# Editing an antibody Fv against the copper chaperone CopZ

The target was the copper chaperone CopZ from Globicatella.

Target sequence: MKKEFAIEGMGCQHCVHSIEKALTELAGVHHVDVSLEKNNAVIEYDESLLTEKDLQATVDEAGYDLIV

Starting Fv, with heavy (H:) and light (L:) chains each numbered sequentially: VH: QVQLVQSGAEVAKPGTSVKLSCKASGYDSTSNRIQWVKQRPGQGLEWIGTINLNSGKTGYAQKFQGKATLTADKSSKTVYMHLSSLASEDSAVYYCARRGNEKGTSEIYWGQGTSVTVSS VL: DIVMTQSHLSMSTSLGDPVSITCKASQDISNALAWYQQKPGQSPRRLIYSASKRLIGVPDRFTGSGAGTDFTFTISSVQAEDLAVYYCQQYIPMSYTFGGGTKLEIK

This is the structural model for those sequences.
Amino acid sequence: MKKEFAIEGMGCQHCVHSIEKALTELAGVHHVDVSLEKNNAVIEYDESLLTEKDLQATVDEAGYDLIV
Amino acid sequence: QVQLVQSGAEVAKPGTSVKLSCKASGYDSTSNRIQWVKQRPGQGLEWIGTINLNSGKTGYAQKFQGKATLTADKSSKTVYMHLSSLASEDSAVYYCARRGNEKGTSEIYWGQGTSVTVSS
Amino acid sequence: DIVMTQSHLSMSTSLGDPVSITCKASQDISNALAWYQQKPGQSPRRLIYSASKRLIGVPDRFTGSGAGTDFTFTISSVQAEDLAVYYCQQYIPMSYTFGGGTKLEIK
């Protein structure tokens, strides 16, 4: 599954790398593209392994809010 | 329904300490960061620090390092703030606050506030 | 810590007139900025996030603009119920510092 999510709290390029790293480390995430300019992430993931709440909890742990 | 219920008012002597609590209800694991905010009478809002209720990870304003310590009890969904070496400038209302996890919103839910009065 | 500066402690305006409140960040925060309204005896209420996005239920007369370091909050036609103190807040994790607040008075 490939889906776009809004992200709050990104104020710099370091924020982008932190979020990408956190999401990419999840088993079942195949691709992550985080954009500071768009305040979003496009995430390709295996919906049999991960729910949107799993993605939210991962981003929350990194200190940001993923909007579903 | 997200709610934050804070502990009752405190009156303390200078040089002592106090521990405030903030219990989350309606909580789920997707929005775990709870911030603490100080407001002295007639003054503005000051961010003290933030704690992740799930992981216990914290961040503090430089002004409050050594003054405030945030802890979490995940099983009771409660966060605590310990204020040490109380002085008159610590007399304030202390709020806890968290972001909701409603789709399409960035609501912030606030506790009712806890008054701390430091008097000699 | 990122310092947020609101240069005016108070502003006076008439009912129906526009008013703008400014906020400056000590470093580039992109659009990670929120605006809050606090009425006497109440907890703060978030009105604007991501510099310009209104929360659900916030009237259209409240708008926010800016990015980077310079931000503006505008009430296009001030109503009696808008009497409050307005705060900006940056929210780059894990620092969530507030501006000093601007009190809106209606005359």
């Amino acid at each position: 599954m490939k889906k776009e999510f809004a992200i709050e709290g990104m104020g710099c390029q370091h924020c982008v790398h932190s979020i990408e790293k956190a999401l990419t480390e999840l088993a079942g995430v195949h691709h992550v593209d985080v954009s500071l300019e768009k305040n979003n992430a496009v995430i390709e993931y295996d919906e049999s392994l991960l729910t949107e709440k799993d993605l939210q909890a991962t981003v929350d742990e990194a200190g940001y809010d993923l909007i579903v | 329904q997200v709610q934050l219920v804070q502990s009752g008012a405190e009156v303390a002597k200078p040089g002592t300490s106090v521990k405030l609590s903030c219990k989350a209800s309606g909580y789920d694991s997707t929005s775990n960061r709870i911030q603490w905010v100080k407001q002295r009478p007639g003054q503005g809002l000051e961010w003290i620090g933030t704690i992740n209720l799930n992981s216990g990870k914290t961040g503090y304003a430089q002004k409050f390092q050594g003054k405030a310590t945030l802890t979490a009890d995940k099983s009771s969904k409660t966060v605590y703030m310990h204020l040490s070496s109380l002085a008159s400038e610590d007399s304030a209302v202390y709020y806890c606050a968290r972001r909701g996890n409603e789709k399409g919103t960035s609501e912030i839910y606030w506790g009712q506030g806890t008054s701390v009065t430091v008097s000699s | 810590d990122i310092v947020m500066t609101q240069s005016h402690l108070s502003m006076s305006t008439s009912l129906g007139d526009p008013v703008s409140i400014t906020c400056k960040a000590s470093q580039d925060i992109s659009n990670a900025l929120a605006w809050y309204q606090q009425k006497p005896g109440q907890s703060p209420r978030r009105l604007i996030y991501s510099a310009s996005k209104r929360l659900i239920g916030v009237p259209d007369r409240f708008t926010g603009s800016g990015a980077g370091t310079d931000f503006t909050f505008t009430i296009s036609s001030v109503q009696a119920e808008d009497l409050a103190v307005y705060y900006c807040q940056q929210y780059i994790p894990m620092s969530y510092t507030f501006g000093g607040g601007t009190k809106l008075e209606i005359k």

All structures and effects on binding were computed predictions, not measurements.

## H:R33Y, H:R99F, L:N31H and L:Y91W

The first variant combined H:R33Y, H:R99F, L:N31H and L:Y91W, and predicted affinity fell. In the starting design, H:Arg33 formed salt bridges with target Asp60 and Asp65 and hydrogen-bonded to the backbone of Gly63 and Tyr64. H:Arg99 also paired with Asp65, L:Asn31 hydrogen-bonded to target Asn39, and L:Tyr91 lay against target Glu8 and Gly9.

The variant could not be placed reliably, so its contacts were unknown. Removing positive charge from an acidic patch was a plausible cause, though no edit was isolated. The starting design remained the incumbent, the best design so far.

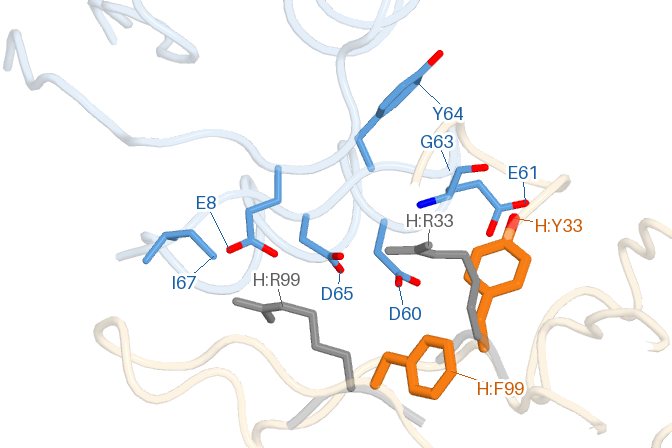
H:R33Y and H:R99F laid onto the earlier pose, with old side chains gray, new ones orange and target residues, including Asp60 and Asp65, blue. Only one of the repeated predictions is pictured each time, with dashes for its possible hydrogen bonds; a bond that most other predictions lack is treated as absent in the text.

## H:S55H

With H:S55H alone, the modelled interface deteriorated. H:Ser55 had hydrogen-bonded to target Glu61, and the variant gave no dependable binding geometry. Histidine can also donate a hydrogen bond, but its bulky ring may not have fitted where the small hydroxyl did. Serine was kept.

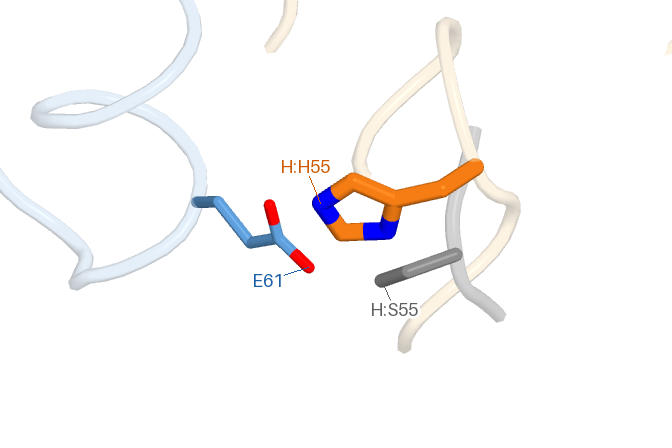
H:S55H beside target Glu61.

## H:N32H, H:K103I, L:I29Y and L:S30I

Predicted affinity fell when H:N32H, H:K103I, L:I29Y and L:S30I were made together. In the incumbent, the backbone of H:Asn32 hydrogen-bonded to target Asp60, L:Ser30 rested on target Gly11, and L:Ile29 grazed Met10 and Gly11. H:Lys103 had no stable partner. Larger side chains may have crowded the close approaches, but the new pose was too uncertain to tell. All four edits were discarded.

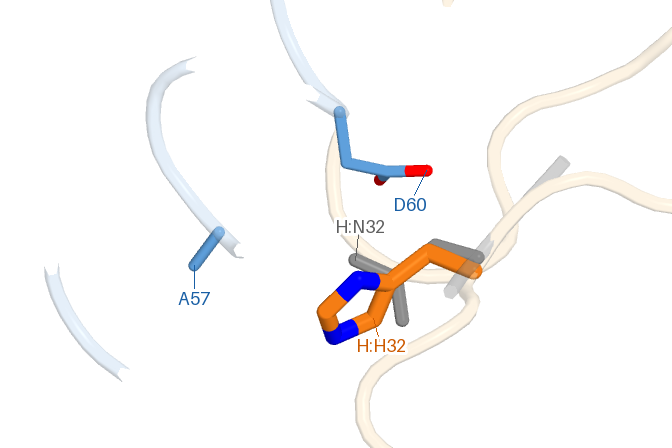
H:N32H superimposed on the earlier pose, near target Ala57 and Asp60.

## H:D28T

H:D28T left predicted affinity about the same. H:Asp28 had only brushed target Lys53, and threonine made no lasting contact. Nearby, H:Thr30 stopped packing against target Gln56 without evident cost, suggesting that this edge of the interface contributed little. The edit was not retained.

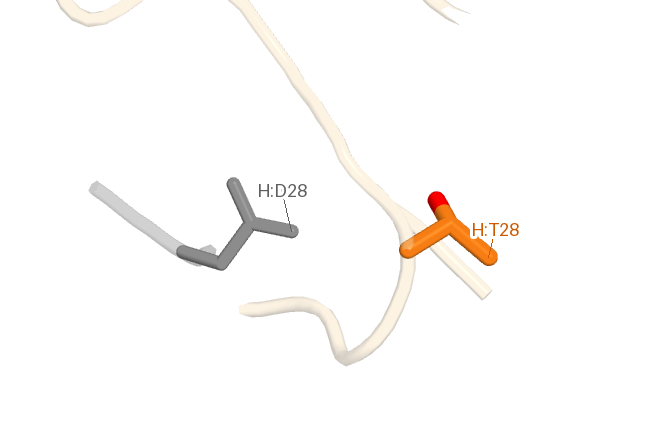
H:D28T with the old binder laid onto the new pose and no target residue close enough to draw.

## H:R33Y and H:R99W

The pair H:R33Y and H:R99W made the modelled interface deteriorate, and the incumbent stood. Both arginines had formed salt bridges with target Asp65, and H:Arg33 also with Asp60. No trustworthy pose emerged for their replacements. Because the light chain was untouched this time, the result strengthened the inference that neutral aromatic rings were poor substitutes for positive charges facing these carboxylates.

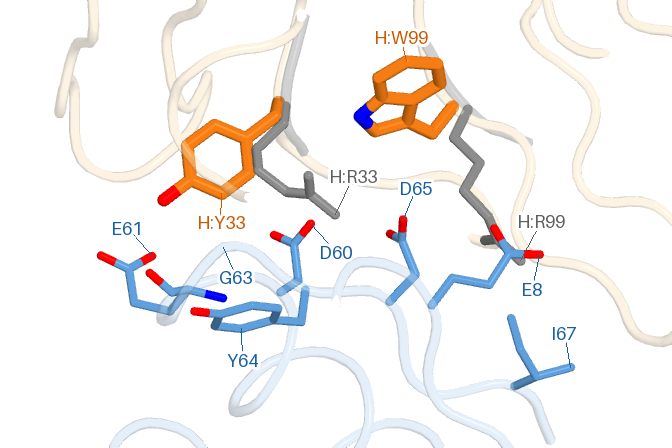
H:R33Y and H:R99W overlaid on the earlier pose, with target residues including Asp60, Gly63, Tyr64 and Asp65.

## L:I92V

After L:I92V, predicted affinity was essentially unchanged. L:Ile92 had packed against target Gly11, whereas valine, one carbon smaller, only skimmed Gly9 and Gly11. Such light packing apparently mattered little. The incumbent kept its isoleucine.

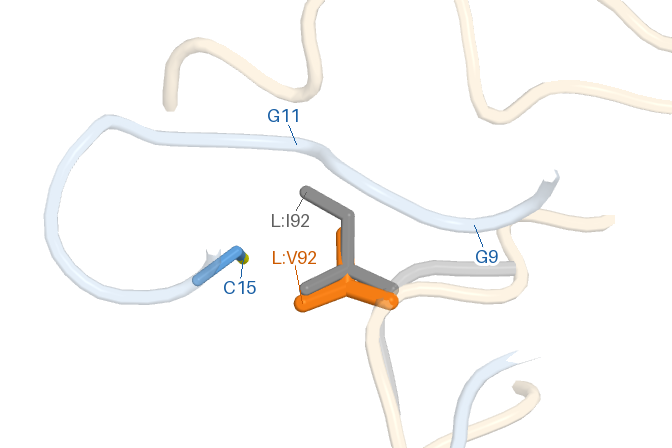
L:I92V near target Gly9, Gly11 and Cys15.

## H:S31N, H:N54G, H:T105S and L:S30G

A variant carrying H:S31N, H:N54G, H:T105S and L:S30G fell in predicted affinity and was set aside. Beforehand, H:Ser31 and H:Asn54 had lightly touched target Asp60 and Glu61, respectively, L:Ser30 had sat against target Gly11, and H:Thr105 had lacked a consistent contact. Glycines add backbone freedom and might have loosened their loops, but without a reliable model of the complex this remained conjecture.

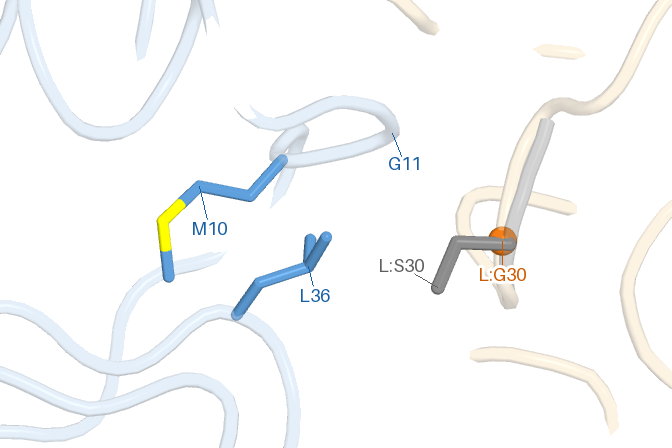
L:S30G placed on the earlier pose, near target Met10, Gly11 and Leu36.

## H:N32L and H:G104D

The modelled interface deteriorated with H:N32L and H:G104D, so neither was kept. H:Asn32 had bonded to target Asp60 through its backbone, and H:Gly104 had just reached target Ile67. The variant's placement was uncertain. Leucine retains the backbone donor but could have reshaped the loop, while aspartate could have brought an unwelcome charge near the hydrophobic Ile67.

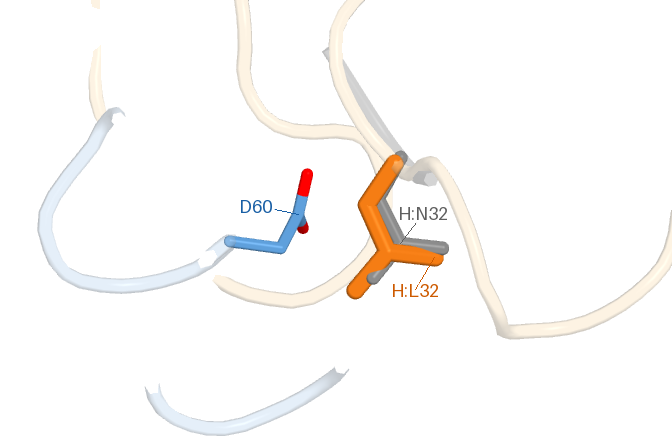
H:N32L laid onto the earlier pose beside target Asp60.

## H:S31D and L:P93R

Together, H:S31D and L:P93R caused predicted affinity to fall. H:Ser31 had bordered target Asp60, and L:Pro93 had nestled against target Gly9, Gly63 and Tyr64. The new contacts could not be assigned with confidence. Repulsion between aspartates was one possible cause, and the exchange of a compact ring for a long, charged side chain was another. The incumbent stayed.

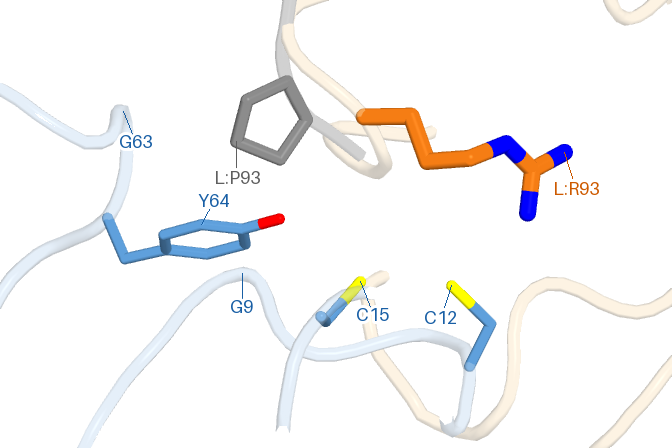
L:P93R superimposed on the earlier pose, with target residues including Gly9, Gly63 and Tyr64.

## H:D28R and H:K103N

H:D28R with H:K103N made no appreciable difference to predicted affinity. H:Arg28 lost the aspartate's faint contact with target Lys53, and H:Thr30 again ceased packing against target Gln56. H:Asn103 grazed target Gln56, Ile67 and Val68, where lysine had held no steady contact. These exchanges seemed too marginal to matter, and neither edit was adopted.

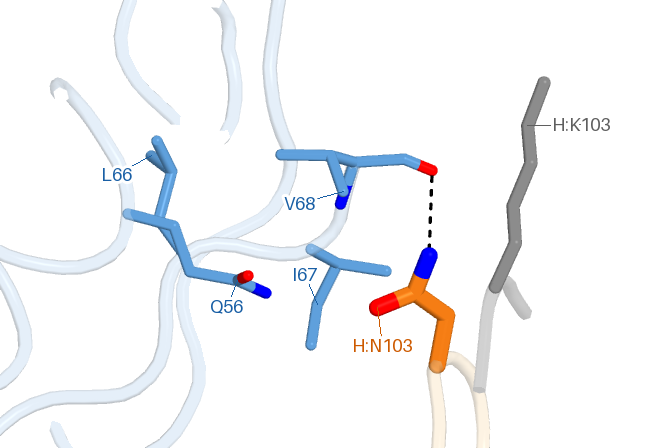
H:K103N near target Gln56, Leu66, Ile67 and Val68.

## L:Y91D

Predicted affinity held roughly level with L:Y91D. The tyrosine had packed against target Glu8 and Gly9, whereas aspartate put a negative charge close to Glu8. Lost packing and neighbouring like charges would ordinarily be unfavorable, so the contacts did not explain this tolerance. Tyrosine remained.

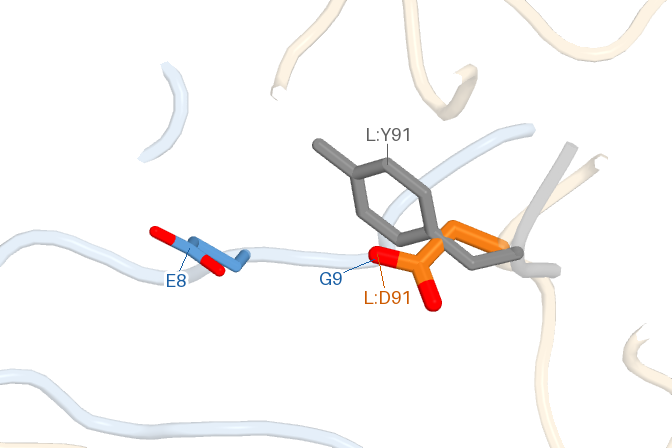
L:Y91D beside target Glu8 and Gly9.

## H:N52Y and L:M94D

With H:N52Y and L:M94D, the modelled interface improved, and this variant became the incumbent. H:Asn52 had hydrogen-bonded to target Asp60; the tyrosine instead lay against Glu61 and Gly63. H:Arg33 lost its packing against target Tyr64, and neither L:Met94 nor L:Asp94 engaged the target steadily.

A broad ring can cover the backbone left exposed at a glycine, which may have outweighed the lost hydrogen bond. An indirect contribution from L:M94D could not be excluded, and both edits were carried forward.

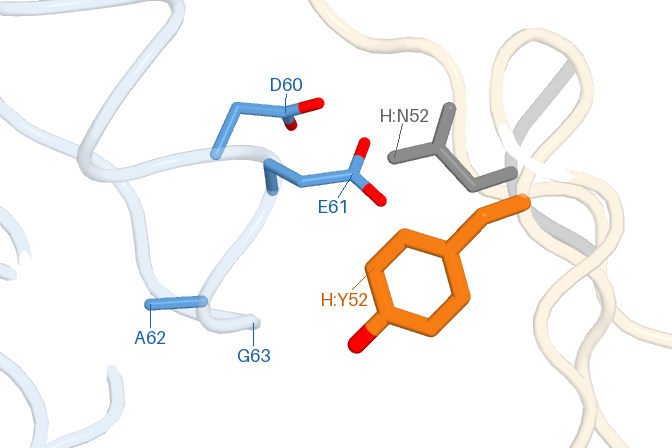
H:N52Y with target Asp60, Glu61, Ala62 and Gly63.

## H:D28E and H:K103G

Against the new incumbent, H:D28E and H:K103G left predicted affinity much as it was. Neither H:Asp28 nor H:Glu28 had a regular partner, and H:Gly103 brushed target Val68 just as lysine had. The lysine side chain therefore looked dispensable, although its removal brought no benefit here. Neither edit was taken up.

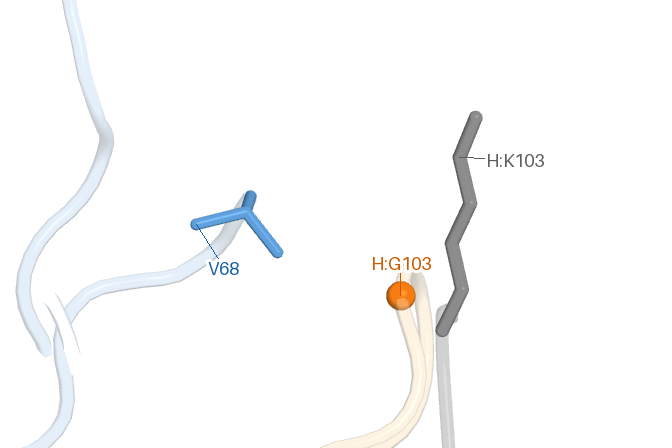
H:K103G beside target Val68.

## H:T30A and H:K103Q

The modelled interface neither improved nor deteriorated appreciably with H:T30A and H:K103Q. In the incumbent, H:Thr30 packed against target Lys53 and Gln56 and hydrogen-bonded to Gln56. Alanine kept none of this, and H:Gln103 lost the lysine's slight touch on target Val68. Peripheral hydrogen bonds often add little because water can replace them, which may have applied here. The incumbent was unchanged.

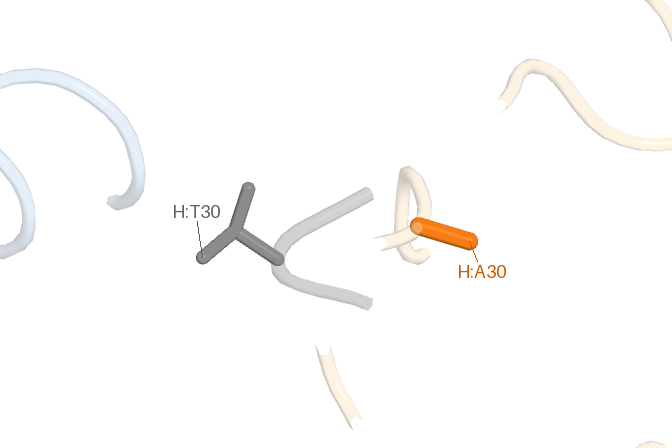
H:T30A with the old binder overlaid on the new pose and no target residue within drawing range.

## H:L53I, H:G100D, H:K103G and H:T105Q

When H:L53I, H:G100D, H:K103G and H:T105Q were combined, predicted affinity rose sharply. Where H:Lys103 had merely grazed target Val68, glycine formed a backbone-to-backbone hydrogen bond with it. H:Gln105 made a light contact with target Ile67 that threonine had lacked, while positions H:53 and H:100 had no stable contact before or after. The unedited H:Asn101 gained a hydrogen bond to target Asp65 and packing against Asp65 and Ile67, although H:Arg99 stopped packing against Asp65.

The pattern suggested that the CDR-H3 loop had settled against the target's terminal strand. Glycine's flexibility may have helped, but H:K103G had brought no gain alongside H:D28E, so the credit belonged to the combination. All four edits entered the incumbent.

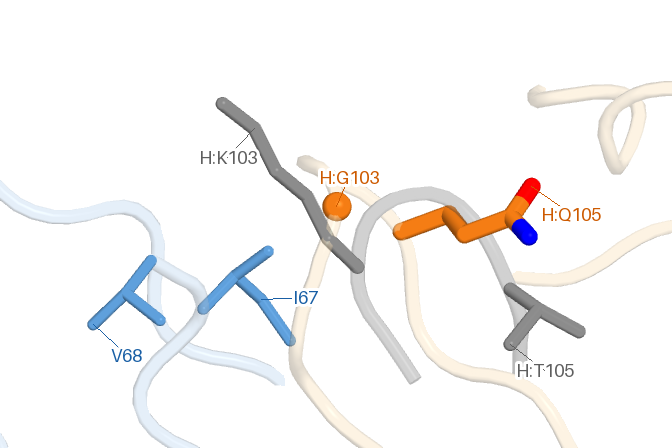
H:K103G and H:T105Q with target Ile67 and Val68.

## H:T30S, H:Y52H, H:E102R and L:P93D

The combination of H:T30S, H:Y52H, H:E102R and L:P93D made the modelled interface deteriorate. H:Glu102 had formed a salt bridge with target Lys53 and packed against Val68; arginine lost the bridge and scarcely reached Val68. H:His52 kept the tyrosine's contact with target Glu61 but not Gly63, and H:Ser30 only skimmed target Gln56 and Asp60.

L:Asp93 traded proline's packing against target Gly63 and Tyr64 for hydrogen bonds to Tyr64 and the backbone of Gly9 and Gly11. Its neighbours L:Ile92 and L:Asp94 gained packing against target Met10 and Gly63, respectively. However, H:Asn32 lost its bond to target Asp60, and L:Ser30 and L:Ala32 lost their packing on the target's Gly9–Gly11 loop. The new contacts apparently did not repay the losses, and the variant was dropped.

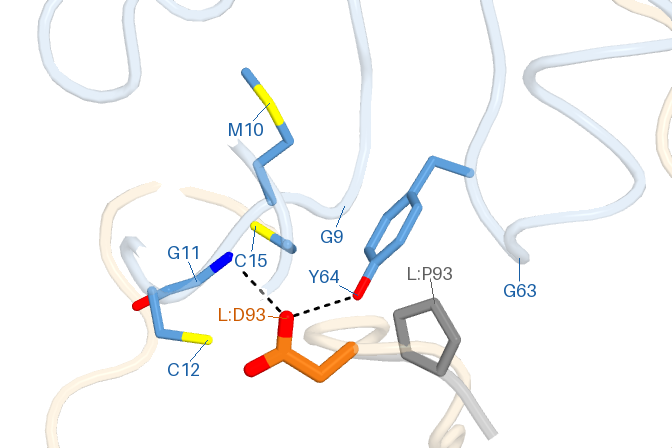
L:P93D among target residues including Gly9, Gly11, Gly63 and Tyr64.

## H:R33N

The single edit H:R33N made predicted affinity fall steeply. Arginine had bridged target Asp60 and Asp65, hydrogen-bonded to the backbone of Asp60, Gly63 and Tyr64, and packed against Gly63. The short, neutral asparagine hardly reached Asp60. H:Asn101 and H:Gly103 also lost their backbone bonds to target Val68, and H:Asn101 its packing against Ile67.

New interactions of H:Arg99 with target Asp60 and Gly63, and of H:Thr30 with target Lys53, did not compensate. Arginine's reach, charge and hydrogen-bond donors thus appeared to anchor both this patch and the neighbouring binder loop. It was retained.

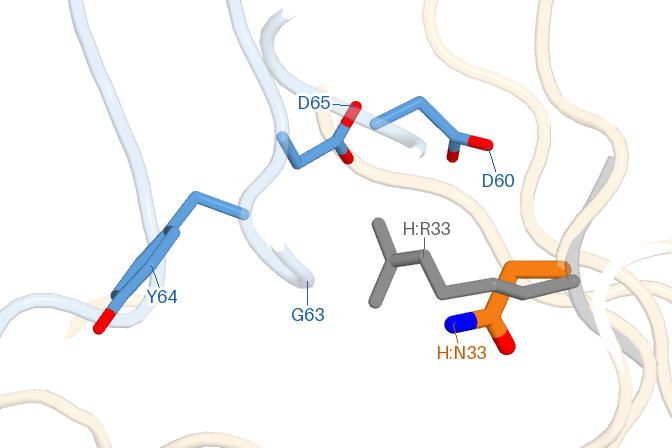
H:R33N with target Asp60, Gly63, Tyr64 and Asp65.

## H:I108V

Predicted affinity rose with H:I108V, and the edit joined the incumbent. Neither isoleucine nor valine contacted the target steadily, but H:Ser106 gained packing against target Ile67. The effect was presumably indirect, with the smaller side chain letting CDR-H3 sit differently against the strand.

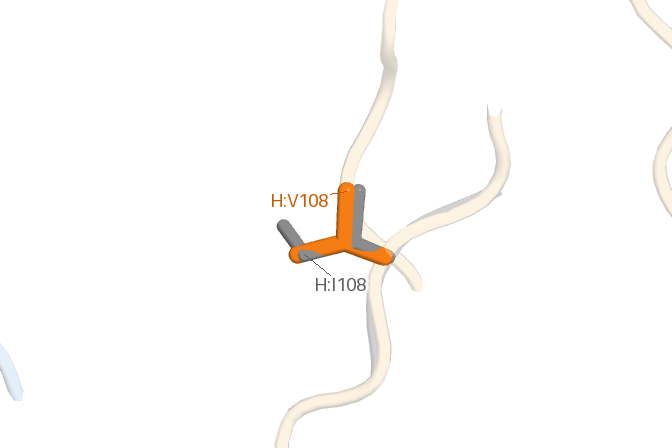
H:I108V, with no target residue near enough to be shown.

## The resulting design

The best design overall carried H:N52Y, H:L53I, H:G100D, H:K103G, H:T105Q, H:I108V and L:M94D. Its interface was modelled with confidence, and its predicted affinity stood far above that of the start.

Final sequences: VH: QVQLVQSGAEVAKPGTSVKLSCKASGYDSTSNRIQWVKQRPGQGLEWIGTIYINSGKTGYAQKFQGKATLTADKSSKTVYMHLSSLASEDSAVYYCARRDNEGGQSEVYWGQGTSVTVSS VL: DIVMTQSHLSMSTSLGDPVSITCKASQDISNALAWYQQKPGQSPRRLIYSASKRLIGVPDRFTGSGAGTDFTFTISSVQAEDLAVYYCQQYIPDSYTFGGGTKLEIK

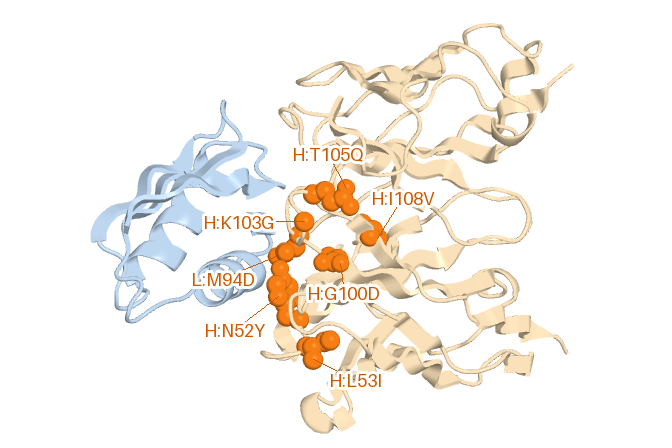
The whole final complex, with the target pale blue, the binder pale orange and side chains that differ from the start as orange spheres.

## What CopZ wanted from a binder

Above all, the predictions favored long, positively charged side chains facing target Asp60 and Asp65. H:Arg33 had the clearest support; H:Arg99 shared Asp65 but was never edited alone. Around them, the best model used small polar residues, with H:Ser31 and H:Asn32 bonding to target Asp60 and H:Ser55 to Glu61. The aromatic H:Tyr52 covered target Glu61 and Gly63.

The predictions also favored a CDR-H3 shaped to follow the target's terminal strand. H:Asn101, H:Gly103 and H:Gly104 made backbone hydrogen bonds with target Val68, H:Ser106 rested on Ile67, and valine was preferred to isoleucine at H:108. In the light chain, compact L:Ser30 and L:Ala32 met target Gly11 and Gly9, L:Pro93 lay against Gly63 and Tyr64, and polar residues, including L:Asn31, L:Ser50 and L:Lys53, engaged the patch formed by target Glu8 and Asn39.

Positions H:28, H:30, L:91 and L:92 each tolerated a substitution without predicted gain. The models argued against replacing H:Arg33 with a neutral residue or H:Ser55 with histidine. More tentatively, because the edits came in groups, they disfavored bulkier residues at H:32, charge at L:93 or H:104, and charge reversal at H:Glu102.